The target is PBS lyase, a bacterial protein, and the sequence shown may be one domain of it: MGLILFPAYRESEKPRCPFCGQPFGRPPEIKPKYEGDFYKWVCPCGAVGAYDTTGHNLGDALMEAIAFAYDDDWEKALAMEADKDYEIKYLDSYHAGDHRVLGGKTYKSGLGAFVFVKLKNLKFLH
The binder is a nanobody of 113 residues, which started as: QVQLQESGGGLVQAGGSLRLSCAASGNTFSNDVMGWYRQAPGKEREFVAAILSNGRALYADSVKGRFTISRDNAKNTVYLQMNSLKPEDTAVYYCASILKGYWGQGTQVTVSS

Modelled complex:
């Protein structure tokens, strides 16, 4: 019997930023010491990603990502509006063990998720 | 859909305290960020306080140390304890379900000197 790929990984892909398609690395086991509960990083395209290990707290992860995009100025972040000031995209069904996004007909629980926020950079309005 | 009902506003002397309540109905808010905003006459609505689903509280600098936000998920209720009130705290206070974009009708807080 040779090596057999399990069905759960047959339709999986490397995770990529949903704004620019650039792959990103495995989230660290230990979050860096910046503010908040969620691992966050800046994609080269300028989007901020936030990782929710359980996929059940994406609302809180989103708020942290917005605040991170505004240099942790929470007062400013909480004054901003989706679609006006920033755009939101999600990446769900993340299997942390393999660092892959499961696709197709996958319905497994316990998968993580990401939220990405990109500022619209509307400072040109007069 | 979430419906938000504020209560607890009123007239109070400077240095006094008030506790605002915001009851949610029609849905739960257990995975939402709940907040309080305020708007004084002639001013834009401003952020006051927010509380994440995990209980982390966030405050505007102007109220930090004087106001405390809390939530009771079993009652779908959010509270704003306002202490050491100042005349500049006079405003209509709005409860918000921030991520879902729902707002209450507001409750008037008036702080007399």

Numbering ran sequentially along each chain, not by an antibody scheme. The target site discussed here was built mainly from two helical stretches, one containing G59, D60, L62, M63, E64 and I66, the other W74, E75 and L78. The loop residues G36, D37, H56 and E81 lay around them. The surface therefore mixed greasy side chains (L62, M63, W74, L78) with acidic ones (D37, D60, E64, E75, E81). Every pose and every verdict on binding below was computed by structure prediction; nothing was measured at the bench. For the starting nanobody, the prediction did not settle on a reliable way of docking.

The first variant carried L52V, a substitution in the binder's CDR2 that trimmed one greasy side chain to a smaller one. The modelled interface deteriorated, and the starting design remained the current lead. Neither version docked reliably, so there were no contacts from which to explain the drop.

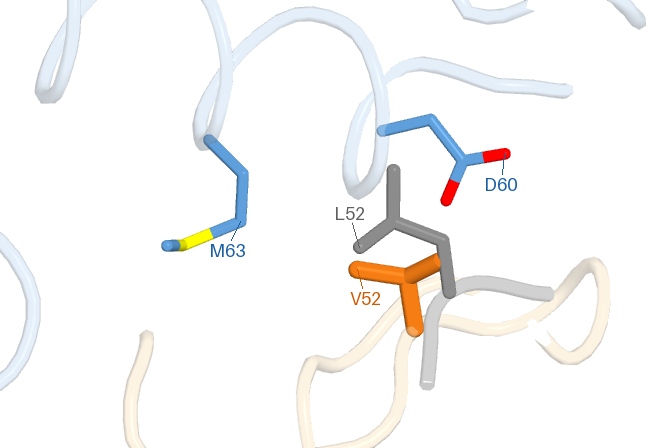
Close-up of L52V near target residues D60 and M63, with the old side chain in gray, the new one in orange and the target's residues in blue. Only one of the repeated predictions is pictured each time, with dashes for its possible hydrogen bonds; the discussion ignores those that don't recur across predictions.

Next came A50M, also in CDR2, which replaced a very small side chain with a long, flexible, greasy one. This too was computed to be unfavorable, and the lead stayed as it was. Again no dependable pose existed before or after, so the cause stayed open.

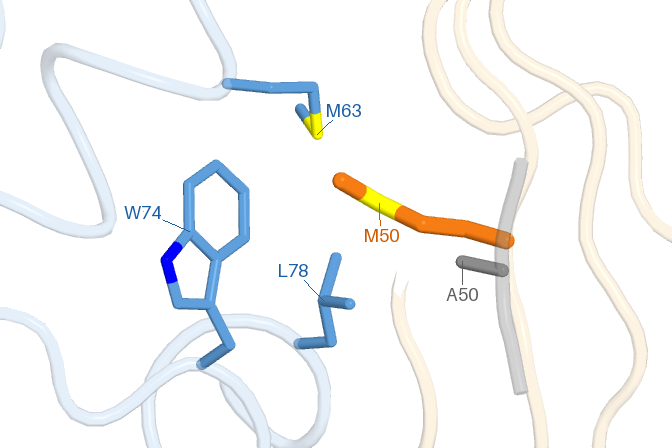
Close-up of A50M with target residues M63, W74 and L78.

N54Y + R56F put two aromatic rings into CDR2, replacing a polar side chain and a positively charged one. The modelled interface deteriorated, and the pair was not carried forward. Without a trustworthy pose, the result could not be divided between the two substitutions or traced to a contact.

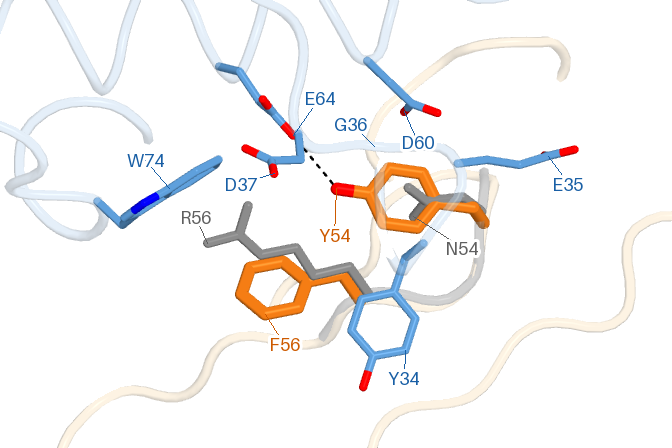
Close-up of N54Y + R56F with target residues Y34, E35, G36, D37, D60, E64 and W74.

The following variant moved to CDR3 with L99I, which kept the size and greasiness of the side chain but changed its branching. It was computed to be unfavorable, and the starting design was retained. The predictions offered no contacts to account for this.

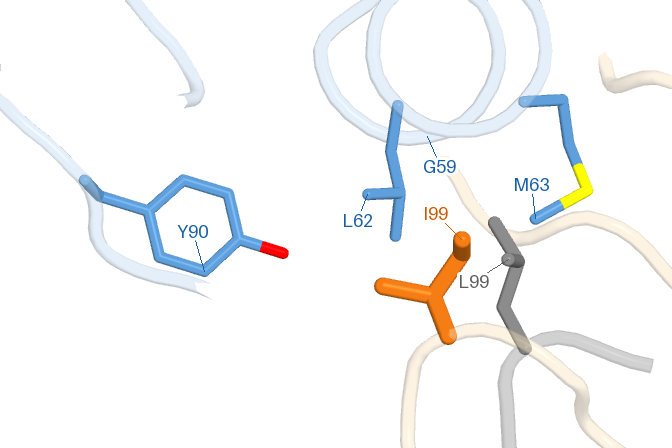
Close-up of L99I with target residues G59, L62, M63 and Y90.

L58H exchanged a greasy CDR2 side chain for histidine, which is polar and aromatic. The modelled interface improved greatly, and this variant became the current lead. A confident pose now appeared, with H58 packed against the target's W74. One plausible reading is that an aromatic ring suits a tryptophan neighbor. With a pose in hand, later substitutions could be compared contact by contact.

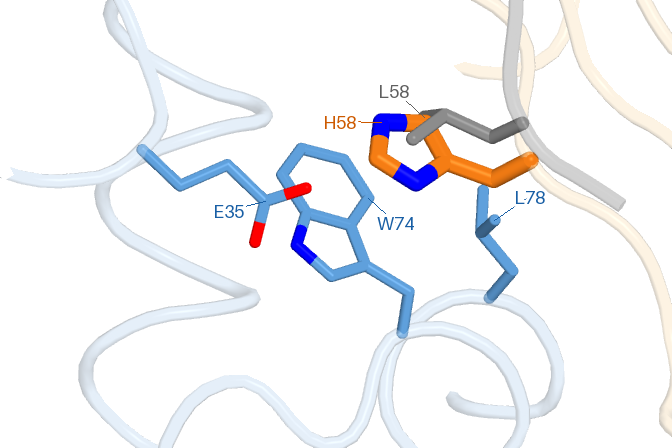
Close-up of L58H with target residues E35, W74 and L78.

R56K kept the positive charge at CDR2 position 56 on a different side chain. The modelled interface was essentially unchanged, and the lead kept its arginine. R56 had formed salt bridges with the target's D37 and E64, whereas K56 made only faint contact with G36 and E64. The retained charge may have helped limit the cost, though the weaker contacts alone would have suggested a larger one.

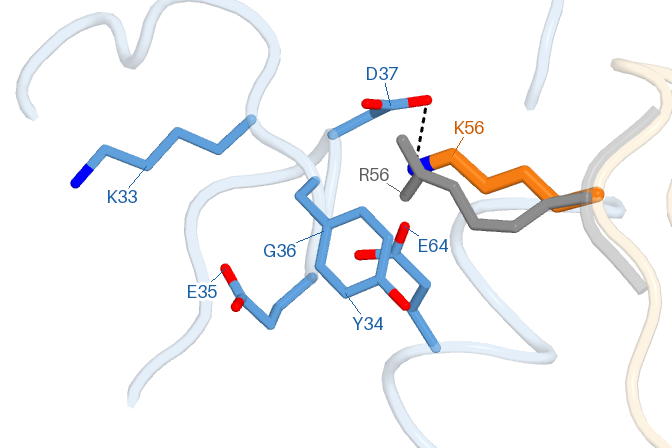
Close-up of R56K with target residues K33, Y34, E35, G36, D37 and E64.

H58N returned to the position that had just changed, replacing histidine with a smaller polar side chain that has no ring. The modelled interface deteriorated, so H58 stayed. N58 still packed against W74, but the salt bridge between the binder's R56 and the target's D37 disappeared. Asparagine probably offered W74 a poorer partner, since it is smaller and not aromatic.

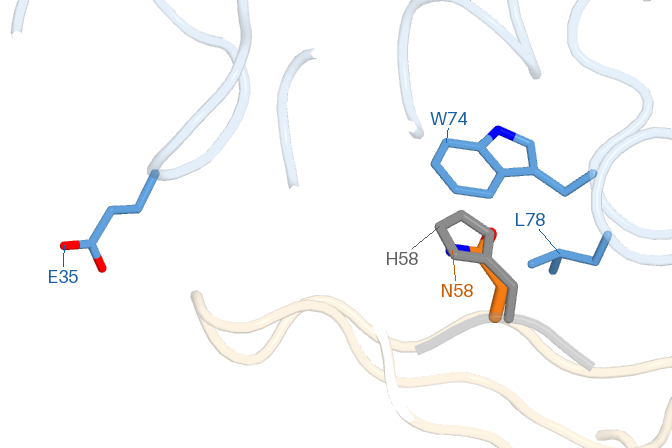
Close-up of H58N with target residues E35, W74 and L78.

A50L + L99R enlarged a small CDR2 side chain and placed a positive charge in CDR3. The combination was computed to be highly unfavorable and was dropped. A50 had packed on L78; L50 reached both W74 and L78. L99 had packed on G59 and L62, while R99 touched G59 and M63. Elsewhere, the binder's Y37 lost its hydrogen bond to the backbone of L78, and its D61 no longer sat close to the like-charged E75. A charged side chain among greasy neighbors is a likely handicap, but the two substitutions were not separated.

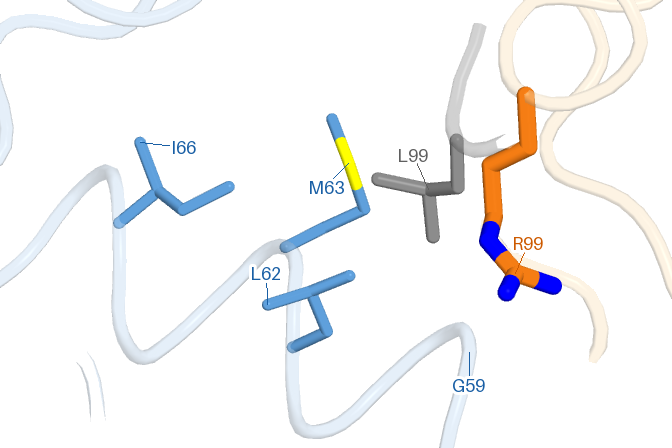
Close-up of L99R with target residues G59, L62, M63 and I66.

V33I + H58Y changed CDR1 and CDR2 together, adding bulk at both positions. The modelled interface deteriorated sharply, and the lead was unchanged. Before, V33 had packed on M63 and H58 on W74; afterwards no reliable docking remained. Extra size may have been hard to accommodate, but the pair cannot show at which position. Tyrosine is aromatic too, so a ring at position 58 was evidently not enough to rescue this combination.

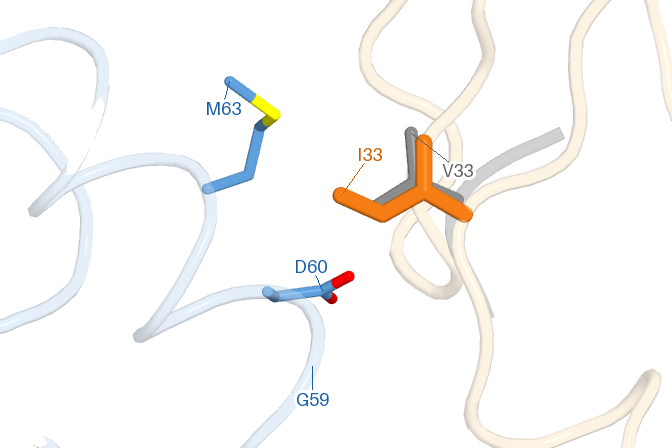
Close-up of V33I with target residues G59, D60 and M63.

L52E + R56W placed an acid where a greasy CDR2 side chain had been and removed a positive charge nearby. It was computed to be far less favorable than the lead, which stood. L52 had packed on D60 and W74, and R56 had bridged D37 and E64; the confident pose was lost along with these contacts. An added negative charge beside an acidic patch, together with a lost positive one, would be expected to hurt.

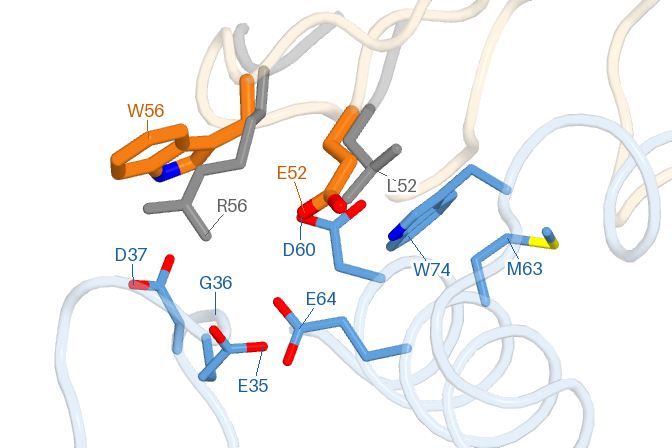
Close-up of L52E + R56W with target residues E35, G36, D37, D60, M63, E64 and W74.

With L52A + N54H, one CDR2 side chain shrank and a neighboring one became a ring. The modelled interface again deteriorated by a wide margin, and neither substitution was kept. In the lead, L52 packed on D60 and W74, while N54 hydrogen-bonded to D37 and, through its own backbone, to D60. The variant had no dependable pose. Alanine's smaller greasy surface may have contributed, but the share due to N54H is unknown.

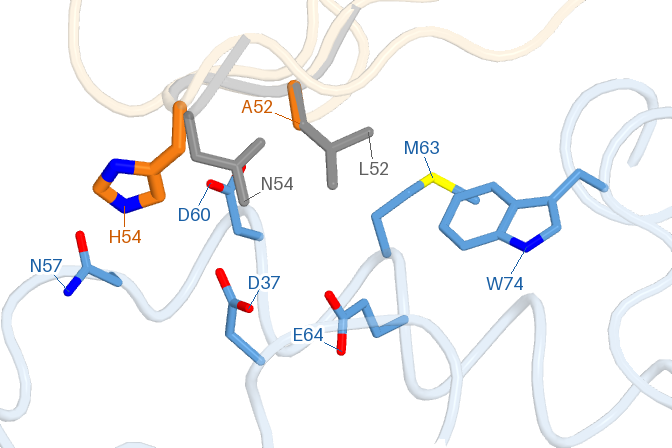
Close-up of L52A + N54H, laid onto the earlier design's pose, with target residues D37, N57, D60, M63, E64 and W74.

V33L + L52D paired a larger greasy side chain in CDR1 with an acid in CDR2. This was computed to be strongly unfavorable, leaving the lead in place. V33's packing on M63 and L52's packing on D60 and W74 both vanished with the confident pose. Charge repulsion between D52 and the target's D60 is a reasonable suspicion, although V33L could also have played a part.

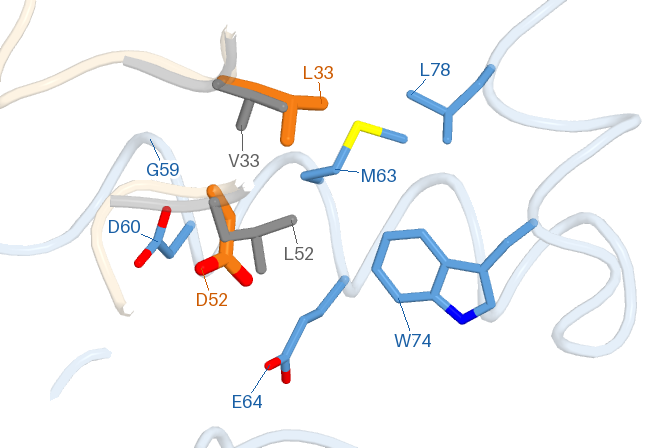
Close-up of V33L + L52D, laid onto the earlier design's pose, with target residues G59, D60, M63, E64, W74 and L78.

N31T + R56L altered CDR1 slightly and replaced the CDR2 arginine with a neutral, greasy side chain. The modelled interface deteriorated, and both original residues were retained. N31 had only grazed H56 and G59, and T31 still grazed G59. At position 56 the change was bigger: the salt bridges to D37 and E64 gave way to no lasting contact. Loss of the positive charge is the likelier cause, though the pair does not prove it.

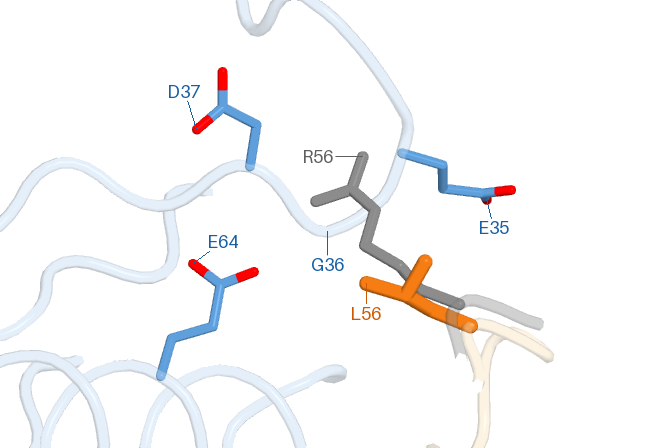
Close-up of R56L with target residues E35, G36, D37 and E64.

L52N + S53R changed two adjacent CDR2 residues, one from greasy to polar and one from small to long and positively charged. The outcome was a large predicted loss, and the lead held. L52 had packed on D60 and W74, and S53 had hydrogen-bonded to D60, partly through its backbone; no reliable pose survived. Asparagine is a poor greasy partner for W74, which may explain some of the loss. S53R was not tested alone.

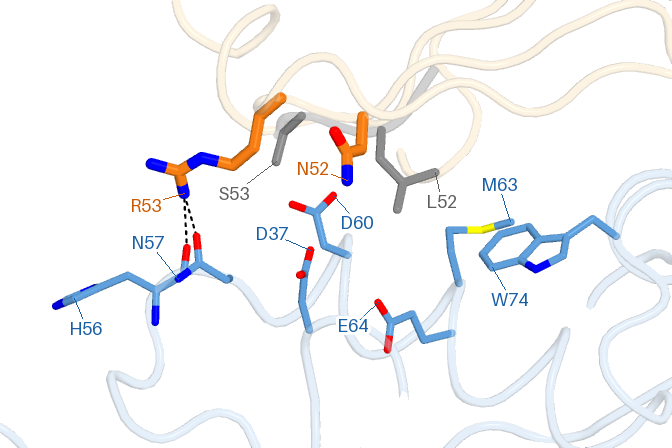
Close-up of L52N + S53R with target residues D37, H56, N57, D60, M63, E64 and W74.

S53A + A57T removed a hydroxyl at one CDR2 position and added one at another. The modelled interface improved, and both substitutions were carried into a new current lead. A53 kept the backbone hydrogen bond to D60, though the additional hydrogen bond made by S53 was gone. Position 57 had no lasting target contact before or after, while the binder's L99 gained packing on M63. That extra greasy contact may have helped, but the gain cannot be assigned to either substitution.

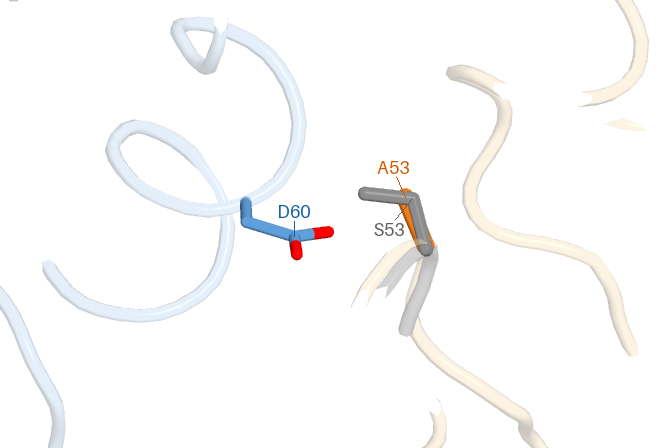
Close-up of S53A with target residue D60.

A53L + I98Y then placed a larger greasy side chain in CDR2 and a polar aromatic one in CDR3. The modelled interface deteriorated greatly, and the lead kept A53 and I98. L53 retained the backbone hydrogen bond to D60 and also packed on that residue. I98 had packed on L78; Y98 instead packed on M63 and hydrogen-bonded to Y86 and to the backbone of M80. The binder's F47 also gained packing on A79. These added contacts do not explain the loss, a useful reminder that more contacts need not mean a better prediction.

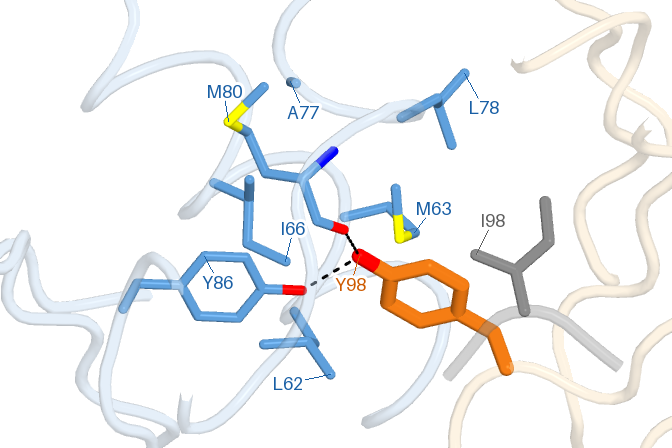
Close-up of I98Y with target residues L62, M63, I66, A77, L78, M80 and Y86.

The best design overall was therefore the one carrying L58H + S53A + A57T, computed to be far more favorable than the starting nanobody and with a confident predicted interface: QVQLQESGGGLVQAGGSLRLSCAASGNTFSNDVMGWYRQAPGKEREFVAAILANGRTHYADSVKGRFTISRDNAKNTVYLQMNSLKPEDTAVYYCASILKGYWGQGTQVTVSS

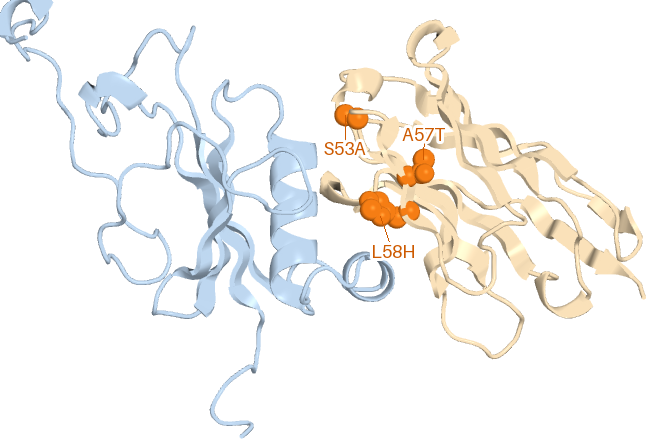
The whole final complex, with the target in pale blue, the binder in pale orange and the side chains that differ from the start as orange spheres.

What did this target want from a binder? The predictions favored a greasy core with a positive charge at its edge. At position 52, leucine packed on D60 and W74, and valine, alanine, asparagine and both acids all fared worse, although only valine was tried alone, before a pose existed. At position 58, histidine against W74 and L78 was the best supported choice: leucine and asparagine were each worse in single comparisons, and tyrosine failed alongside V33I.

Position 56 favored a positive charge facing D37 and E64. Lysine performed about as well as arginine, while the uncharged replacements fared worse, always in company with another substitution. N54, with its hydrogen bonds to D37 and D60, was best left alone on present evidence, though its replacements were also tested only in pairs.

Small side chains were favored at positions 50 and 53. The larger ones tried there did worse, but only A50M was tested singly, and without a pose. V33, I98 and L99 supplied greasy contacts to M63, L78 and the G59–M63 stretch, and no replacement tried at them helped. In the framework, Y37 hydrogen-bonded to the backbone of L78, R45 formed a salt bridge with E81, and F47 packed on E75 and L78; none of these was varied. D61 sat near the like-charged E75, a possible weak point that was never tested directly.

The predictions thus advise against acids near D60, against giving up the positive charge near D37 and E64, and against adding bulk at positions that already pack closely. Where substitutions came in pairs, testing each alone would be the natural next step.